Student: An arginine sits in a loop of the site on our target, the N-terminal domain of a bacterial ATP synthase F1 delta/epsilon subunit.

The target reads: MTTTDIKTNTTLSASIKSKEKILFDGTVRTISSVNERGPFDVLPLHANFITLILNYVILDKGLSTERRFDIEKGVLYVLSNKVDVYVGI

The starting nanobody reads: EVQLQASGGGLVQAGGSLRLSCAASGRISSNAAFAWFRQAPGKEREFVTAILWDGGGRSYTDSVKGRFTISRDNAKNTVYLEMNSLKPEDTAVYYCATDEDSSNIIQRRASPWDYWGQGTQVTVSS

Structure prediction before any mutation:
């Protein structure tokens, strides 16, 4: 596994929230999860997208900064370069 | 509608290099993504890498990270896969595919991808 990324200035703003608290708020290179079409990655830059998600949310999949949050269900939506994830509802 | 033609495959020794090309004809949406998938005998097509057409963002499967580089040339409507440090387990038919409206989302399963090219064989001998 390599720790080298494509570019250091290519990142997403991400937050992961439950009903009760903020689980993550910061910058990441990628966000990965599963929706009705299967596993997917969200990459930086302009997108508008909303989907139901399940099973997990992985930040920086495959990088040294990787973090995994196991979930049952959630909502992930992207507005431009910001990704908001709501889990546990 | 987009038509894709993959080329550049061949036989190489382990440790060698190849460069694959995927030429697209027709109109390419600025929201499109292009991917390389590969299929070894008896296996399902698996995701290798993808690139966003307009923004250039890239995603790689773990087994090729650091060895393969995807790029694109928007003027030539072509996507490239630079393959270095090739291993026998990289042996497969390589397919390029496009998702006409990815919205910066890379789907890692093959079924959601809209158009597919003919494959090009890559064989890595040990």
């Amino acid at each position: 596994m390599t720790t080298t990324d494509i570019k250091t200035n290519t990142t997403l703003s991400a937050s992961i929230k439950s009903k009760e608290k903020i689980l993550f708020d910061g910058t990441v290179r990628t966000i990965s999860s599963v929706n009705e079409r299967g596993p997917f990655d969200v990459l930086p830059l302009h997108a508008n997208f909303i989907t139901l998600i399940l099973n997990y949310v992985i930040l920086d999949k495959g990088l040294s900064t990787e973090r995994r949050f196991d979930i049952e269900k959630g909502v992930l939506y992207v507005l431009s370069n910001k990704v908001d994830v709501y889990v546990g509802i | 509608e987009v038509q894709l033609q993959a080329s550049g495959g061949g036989l190489v020794q382990a440790g060698g290099s190849l460069r694959l090309s995927c030429a697209a004809s027709g109109r390419i949406s600025s929201n499109a993504a292009f991917a390389w998938f590969r299929q070894a005998p008896g296996k399902e097509r698996e995701f290798v890498t993808a690139i966003l057409w307009d923004g250039g963002g890239r995603s790689y499967t773990d087994s090729v990270k650091g060895r393969f580089t995807i790029s694109r040339d928007n003027a030539k409507n072509t996507v490239y896969l630079e393959m270095n440090s090739l291993k026998p387990e990289d042996t497969a038919v390589y397919y390029c595919a496009t998702d006409e409206d990815s919205s910066n989302i890379i789907q890692r399963r093959a079924s959601p991808w809209d158009y597919w090219g003919q494959g090009t064989q890559v064989t890595v001998s040990s």

How do they meet?

Tutor: Structures and binding changes here all come from a model's predictions, not from measurement. Numbering each chain sequentially, that arginine is R37. Beside it, the binder's CDR3 pairs backbone to backbone with target P39, D41 and L43. Each swap alters the binder and is judged against the reference, the best design so far.

Student: In the first trial, is N104I with R108Y a tighter or looser binder?

Tutor: Far looser, by prediction. N104 hydrogen-bonds to the target backbone from L43 to H46, and R108 forms a salt bridge with target D41. The variant has no reliable pose, and neither swap can be singled out.

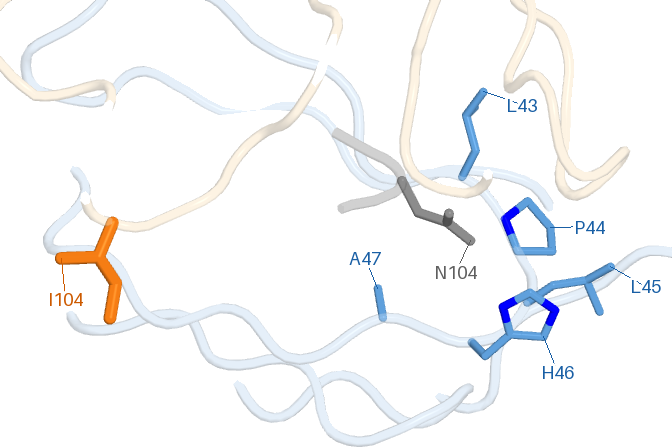
N104I laid onto the earlier pose near target L43 to A47, with the old side chain gray, the new orange and the target blue. In every panel, a dashed line is a polar contact in that particular model; the text counts only contacts that most of the models share.

Student: Does R108V weaken or strengthen the association?

Tutor: It greatly weakens the predicted association, leaving no dependable pose. Valine is probably too short and nonpolar to replace arginine's bond to target D41.

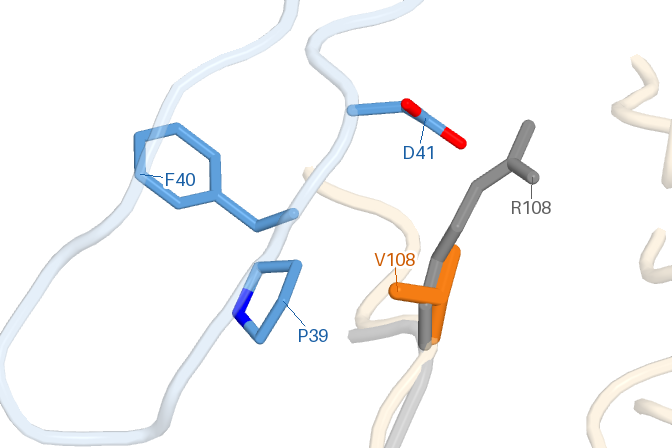
R108V laid onto the earlier pose beside target P39, F40 and D41.

Student: Any benefit from I105L with Q107S?

Tutor: None; they are a large predicted liability. I105 rests against target F40, V42 and F49, and Q107 against R37. Reshaping one and shortening the other may spoil that fit, but the pose is too uncertain to tell.

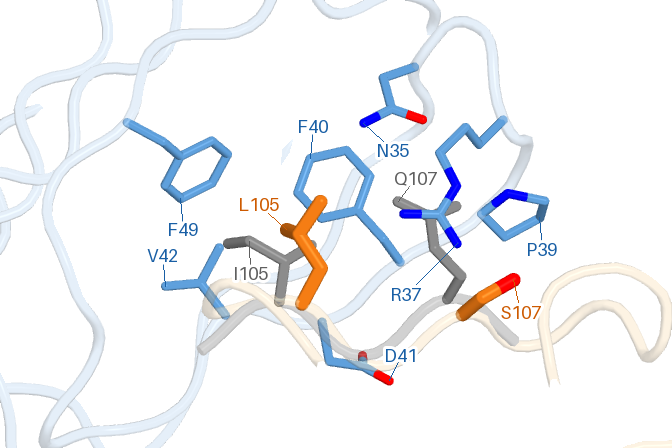
I105L and Q107S near target R37, F40, V42 and F49.

Student: What do I106Y and Q107Y do to affinity?

Tutor: They sharply reduce it in the model, which cannot place the binder with confidence. I106 pairs with target D41's backbone and leans on L43. A ring might crowd that spot, though the swaps aren't separated.

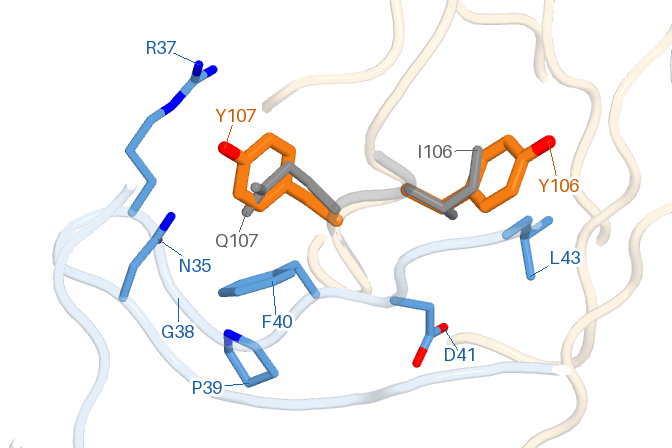
I106Y and Q107Y near target R37, D41 and L43.

Student: Is L52F with P112D tighter or looser?

Tutor: Much looser, as computed. L52, in CDR2, lies against target L43, and P112 against R37. With no trustworthy pose, the cause stays open.

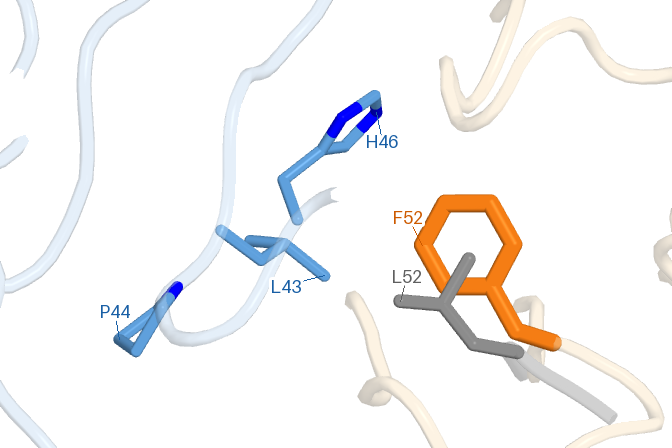
L52F near target L43, P44 and H46.

Student: Does N104L weaken or strengthen binding?

Tutor: It is predicted to weaken it greatly, and no clear pose emerges. Leucine cannot make asparagine's side-chain hydrogen bonds, and its greasy bulk may fit poorly against the target's loop backbone.

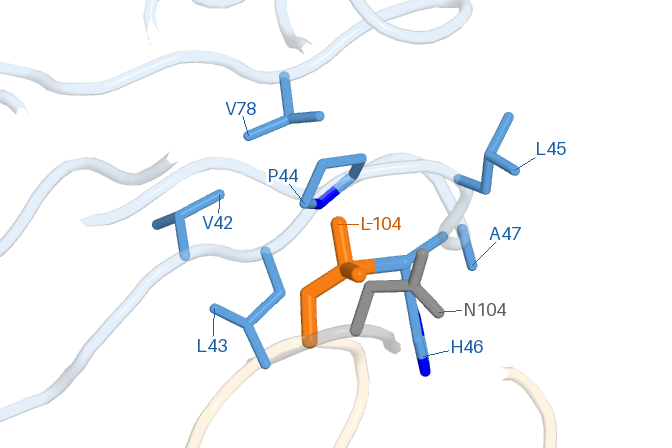
N104L beside target L43 to A47.

Student: Any gain from Q107Y with P112Y?

Tutor: Yes, a large predicted gain, and this becomes the reference. Y107 keeps glutamine's contact with target R37, adds F40 and hydrogen-bonds to N35. Tyrosine suits such a spot, offering a flat ring and a polar tip. Y112 lies against R37 but loses proline's backbone hydrogen bond. Y107's tolerance here suggests I106Y caused the earlier trouble.

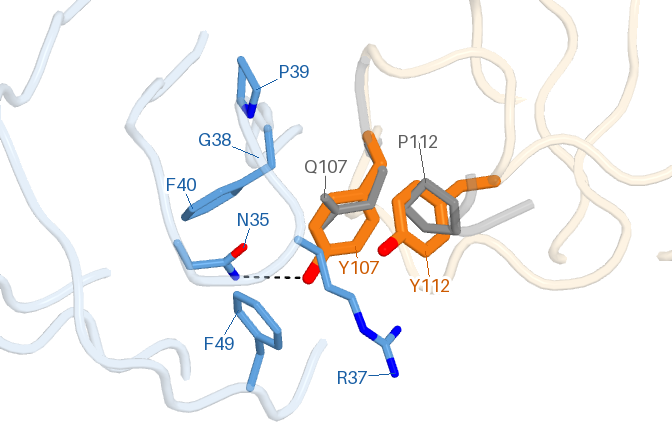
Q107Y and P112Y around target N35, R37 and F40.

Student: What do S103F and N104G do to affinity?

Tutor: They raise predicted affinity, and both carry forward. F103 only grazes target L45 and A47, much as serine grazed A47. G104 keeps the backbone bond to L43 while shedding those to P44 and L45, and binder I105 trades target F40 for A47. Glycine may let the loop settle, but the credit can't be divided.

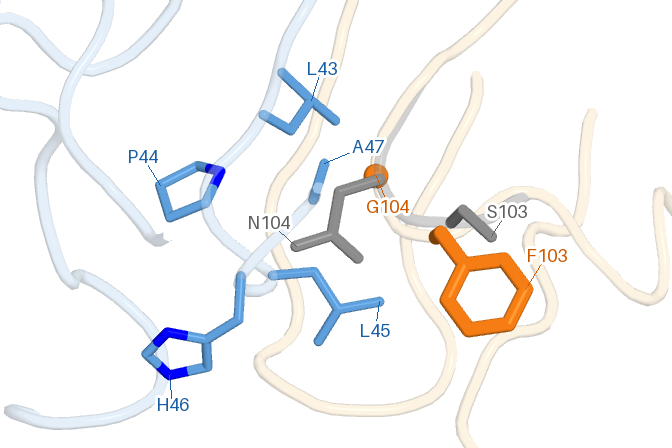
N104G and S103F beside target L43 to A47.

Student: Is F103H with I106E tighter or looser?

Tutor: Far looser in the model, with no convincing pose. F103's contact is light, so I suspect glutamate, which removes isoleucine's packing on target L43 and brings negative charge near D41.

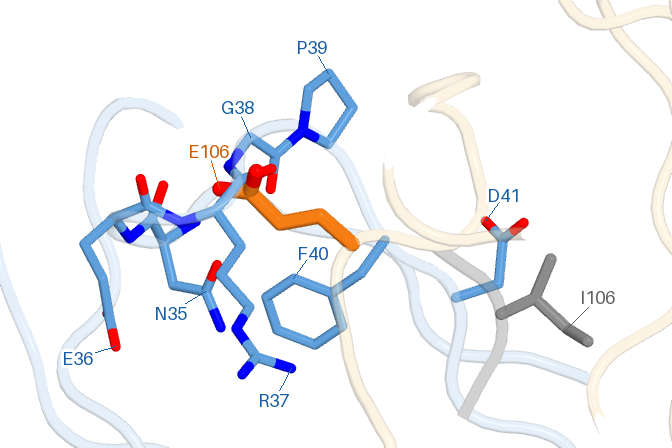
I106E laid onto the earlier pose near target N35 to D41.

Student: Does reverting with Y112P weaken or strengthen the association?

Tutor: Neither; the prediction hardly moves, so Y112 stays. Both residues lie against target R37. This points to Y107 as the source of their earlier joint gain.

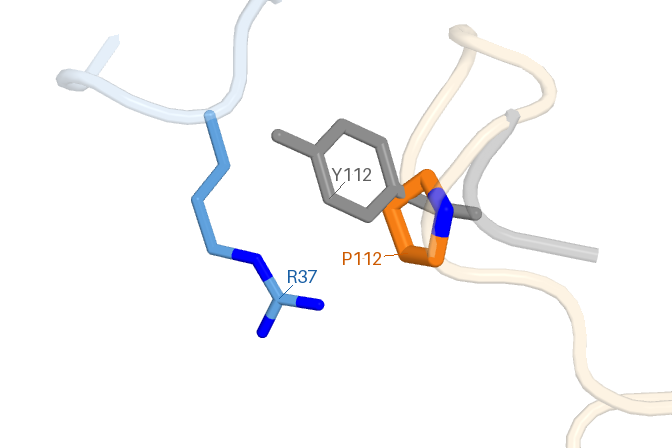
Y112P beside target R37.

Student: Any benefit from G56I with F103W?

Tutor: No predicted benefit, no harm. I56, in CDR2, reaches target T10 where glycine had no steady contact, and W103 sits more firmly on A47. The added contact isn't enough to displace the reference.

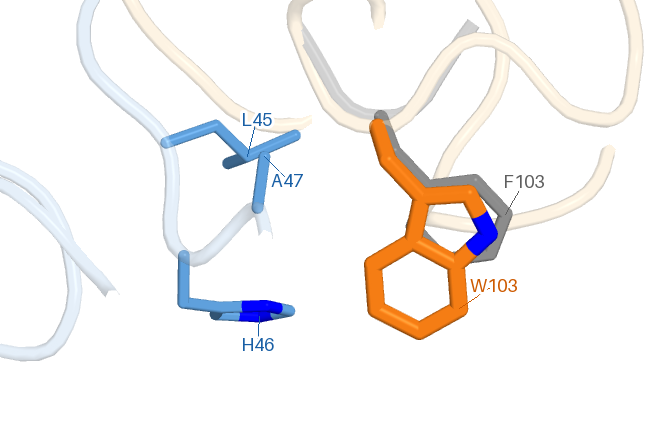
F103W near target L45, H46 and A47.

Student: What do G104V and Y112D do to affinity?

Tutor: They reduce it steeply, by prediction, and the pose becomes unreliable. Branched valine may disturb the backbone pairing with target L43, while aspartate removes a ring from R37. Either could be responsible.

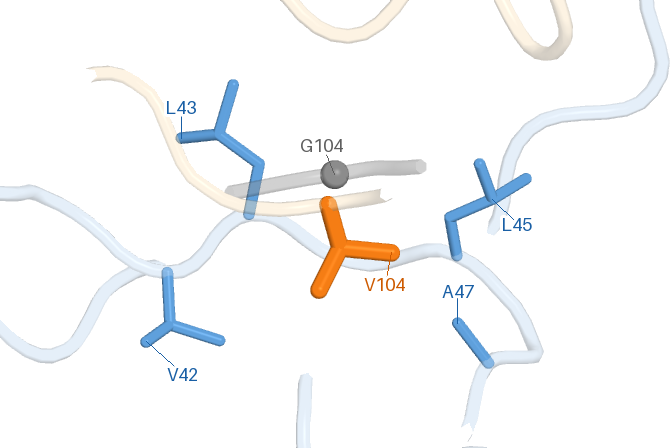
G104V near target V42, L43, L45 and A47.

Student: Is F34Y with R109S tighter or looser?

Tutor: Neither; computed affinity about matches the reference, which stands. Position 34, in CDR1, makes no steady target contact either way. Serine gives up most of R109's contact with target R37 and G38, so that packing seems dispensable.

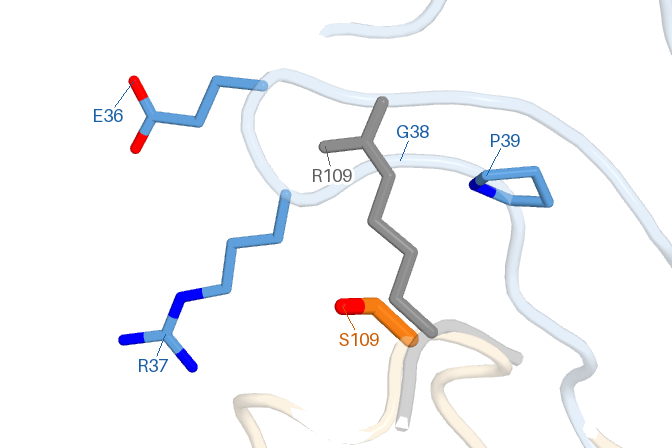
R109S near target E36 to P39.

Student: Does R108Y alone weaken or strengthen binding?

Tutor: It strengthens predicted binding and joins the reference. Arginine bridges to target D41 but sits close to the like-charged K61. Tyrosine keeps the backbone bond to P39, lies along P39, F40 and D41, and hydrogen-bonds to both D41 and K61. Unlike valine, it plausibly retains the polar reach while relieving repulsion. That casts suspicion on N104I in the first trial, though the background differs.

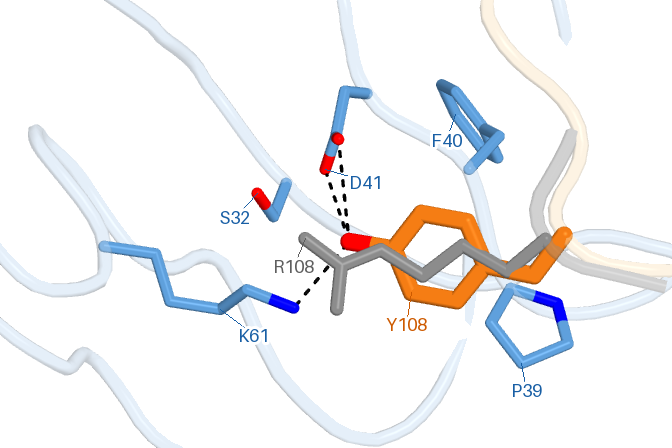
R108Y among target P39, F40, D41 and K61.

Student: Any benefit from N31S?

Tutor: The model sees neither benefit nor harm, so N31 stays. Either side chain at this CDR1 position only brushes target L45.

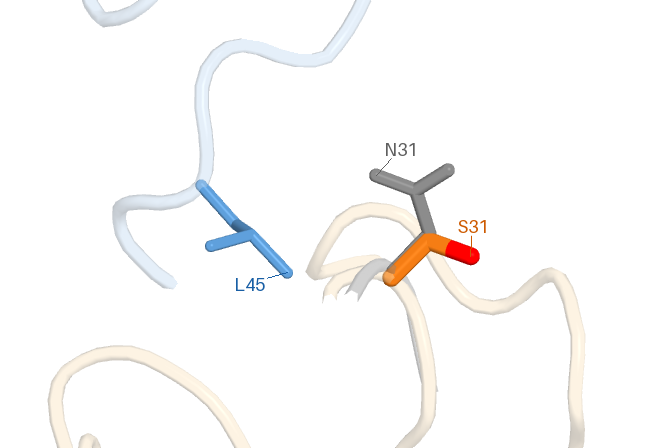
N31S near target L45.

Student: What do G55L and I105V do to affinity?

Tutor: They reduce predicted affinity. L55, in CDR2, gains contact with target H46. The shorter V105 keeps F49 and picks up F40, but loses V42 and A47, perhaps underfilling that hydrophobic patch.

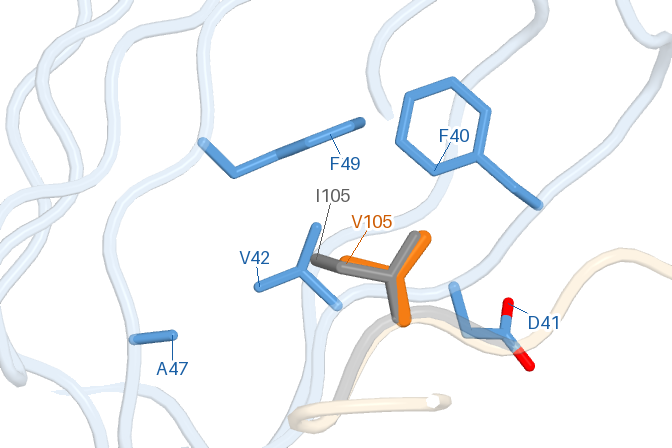
I105V among target F40, V42, A47 and F49.

Student: Is I105V with Y112P tighter or looser?

Tutor: Looser, as modelled. Valine again loses target V42 and A47, while proline still meets R37. Since Y112P alone was neutral earlier, valine is the likely cause.

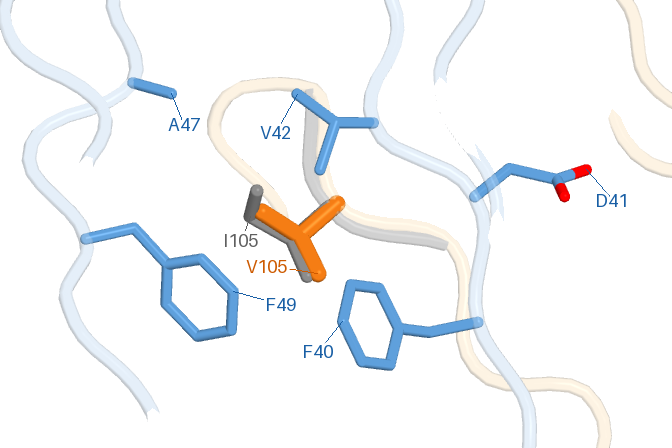
I105V near target V42, A47 and F49.

Student: Does G104H with Y112D weaken or strengthen the association?

Tutor: The predicted association is far weaker. H104 adds a hydrogen bond to target P44 and contact with L45 and H46, and D112 forms a salt bridge with R37. Yet the pose shifts: binder L52 loses target L45, I105 exchanges A47 for F40, and Y108 loses F40. The new bonds apparently don't repay the disturbed fit.

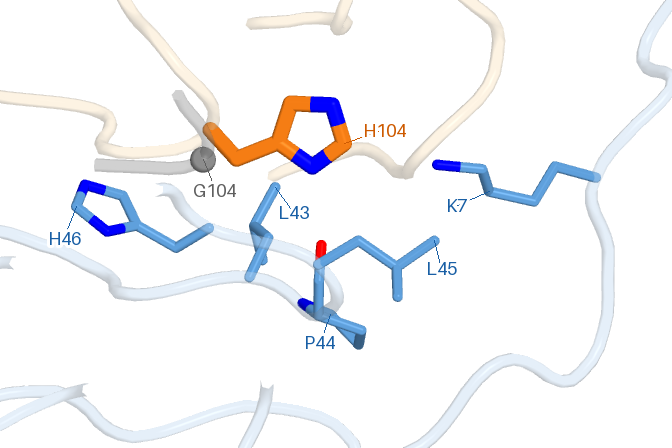
G104H beside target L43 to H46.

Student: Which design is best overall?

Tutor: The one carrying S103F, N104G, Q107Y, R108Y and P112Y, predicted to bind far better than the start, with a confident interface.

Its sequence is: EVQLQASGGGLVQAGGSLRLSCAASGRISSNAAFAWFRQAPGKEREFVTAILWDGGGRSYTDSVKGRFTISRDNAKNTVYLEMNSLKPEDTAVYYCATDEDSFGIIYYRASYWDYWGQGTQVTVSS

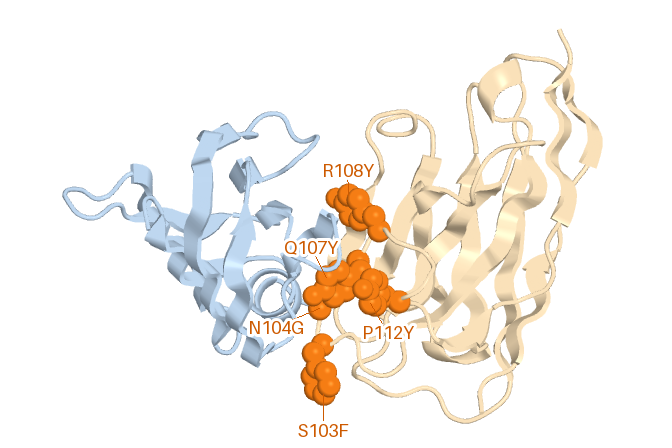
The final complex, target pale blue and binder pale orange, with changed side chains as orange spheres.

Student: What does this target want from a binder?

Tutor: The predictions favor a CDR3 whose positions 104, 106 and 108 pair with the backbone of target L43, D41 and P39. They favor glycine at 104, tested alongside F103; isoleucine at 105 for target V42, A47 and F49; and isoleucine at 106 against L43. Tyrosine suits 107, meeting target N35, R37 and F40, and 108, linking D41 and K61. Binder positions 31, 109 and 112 allow some latitude.

They disfavor leucine at 104 and valine at 105 or 108. Other bulky residues at 104, tyrosine or glutamate at 106, and aspartate at 112 also look risky, though those appear only in paired swaps.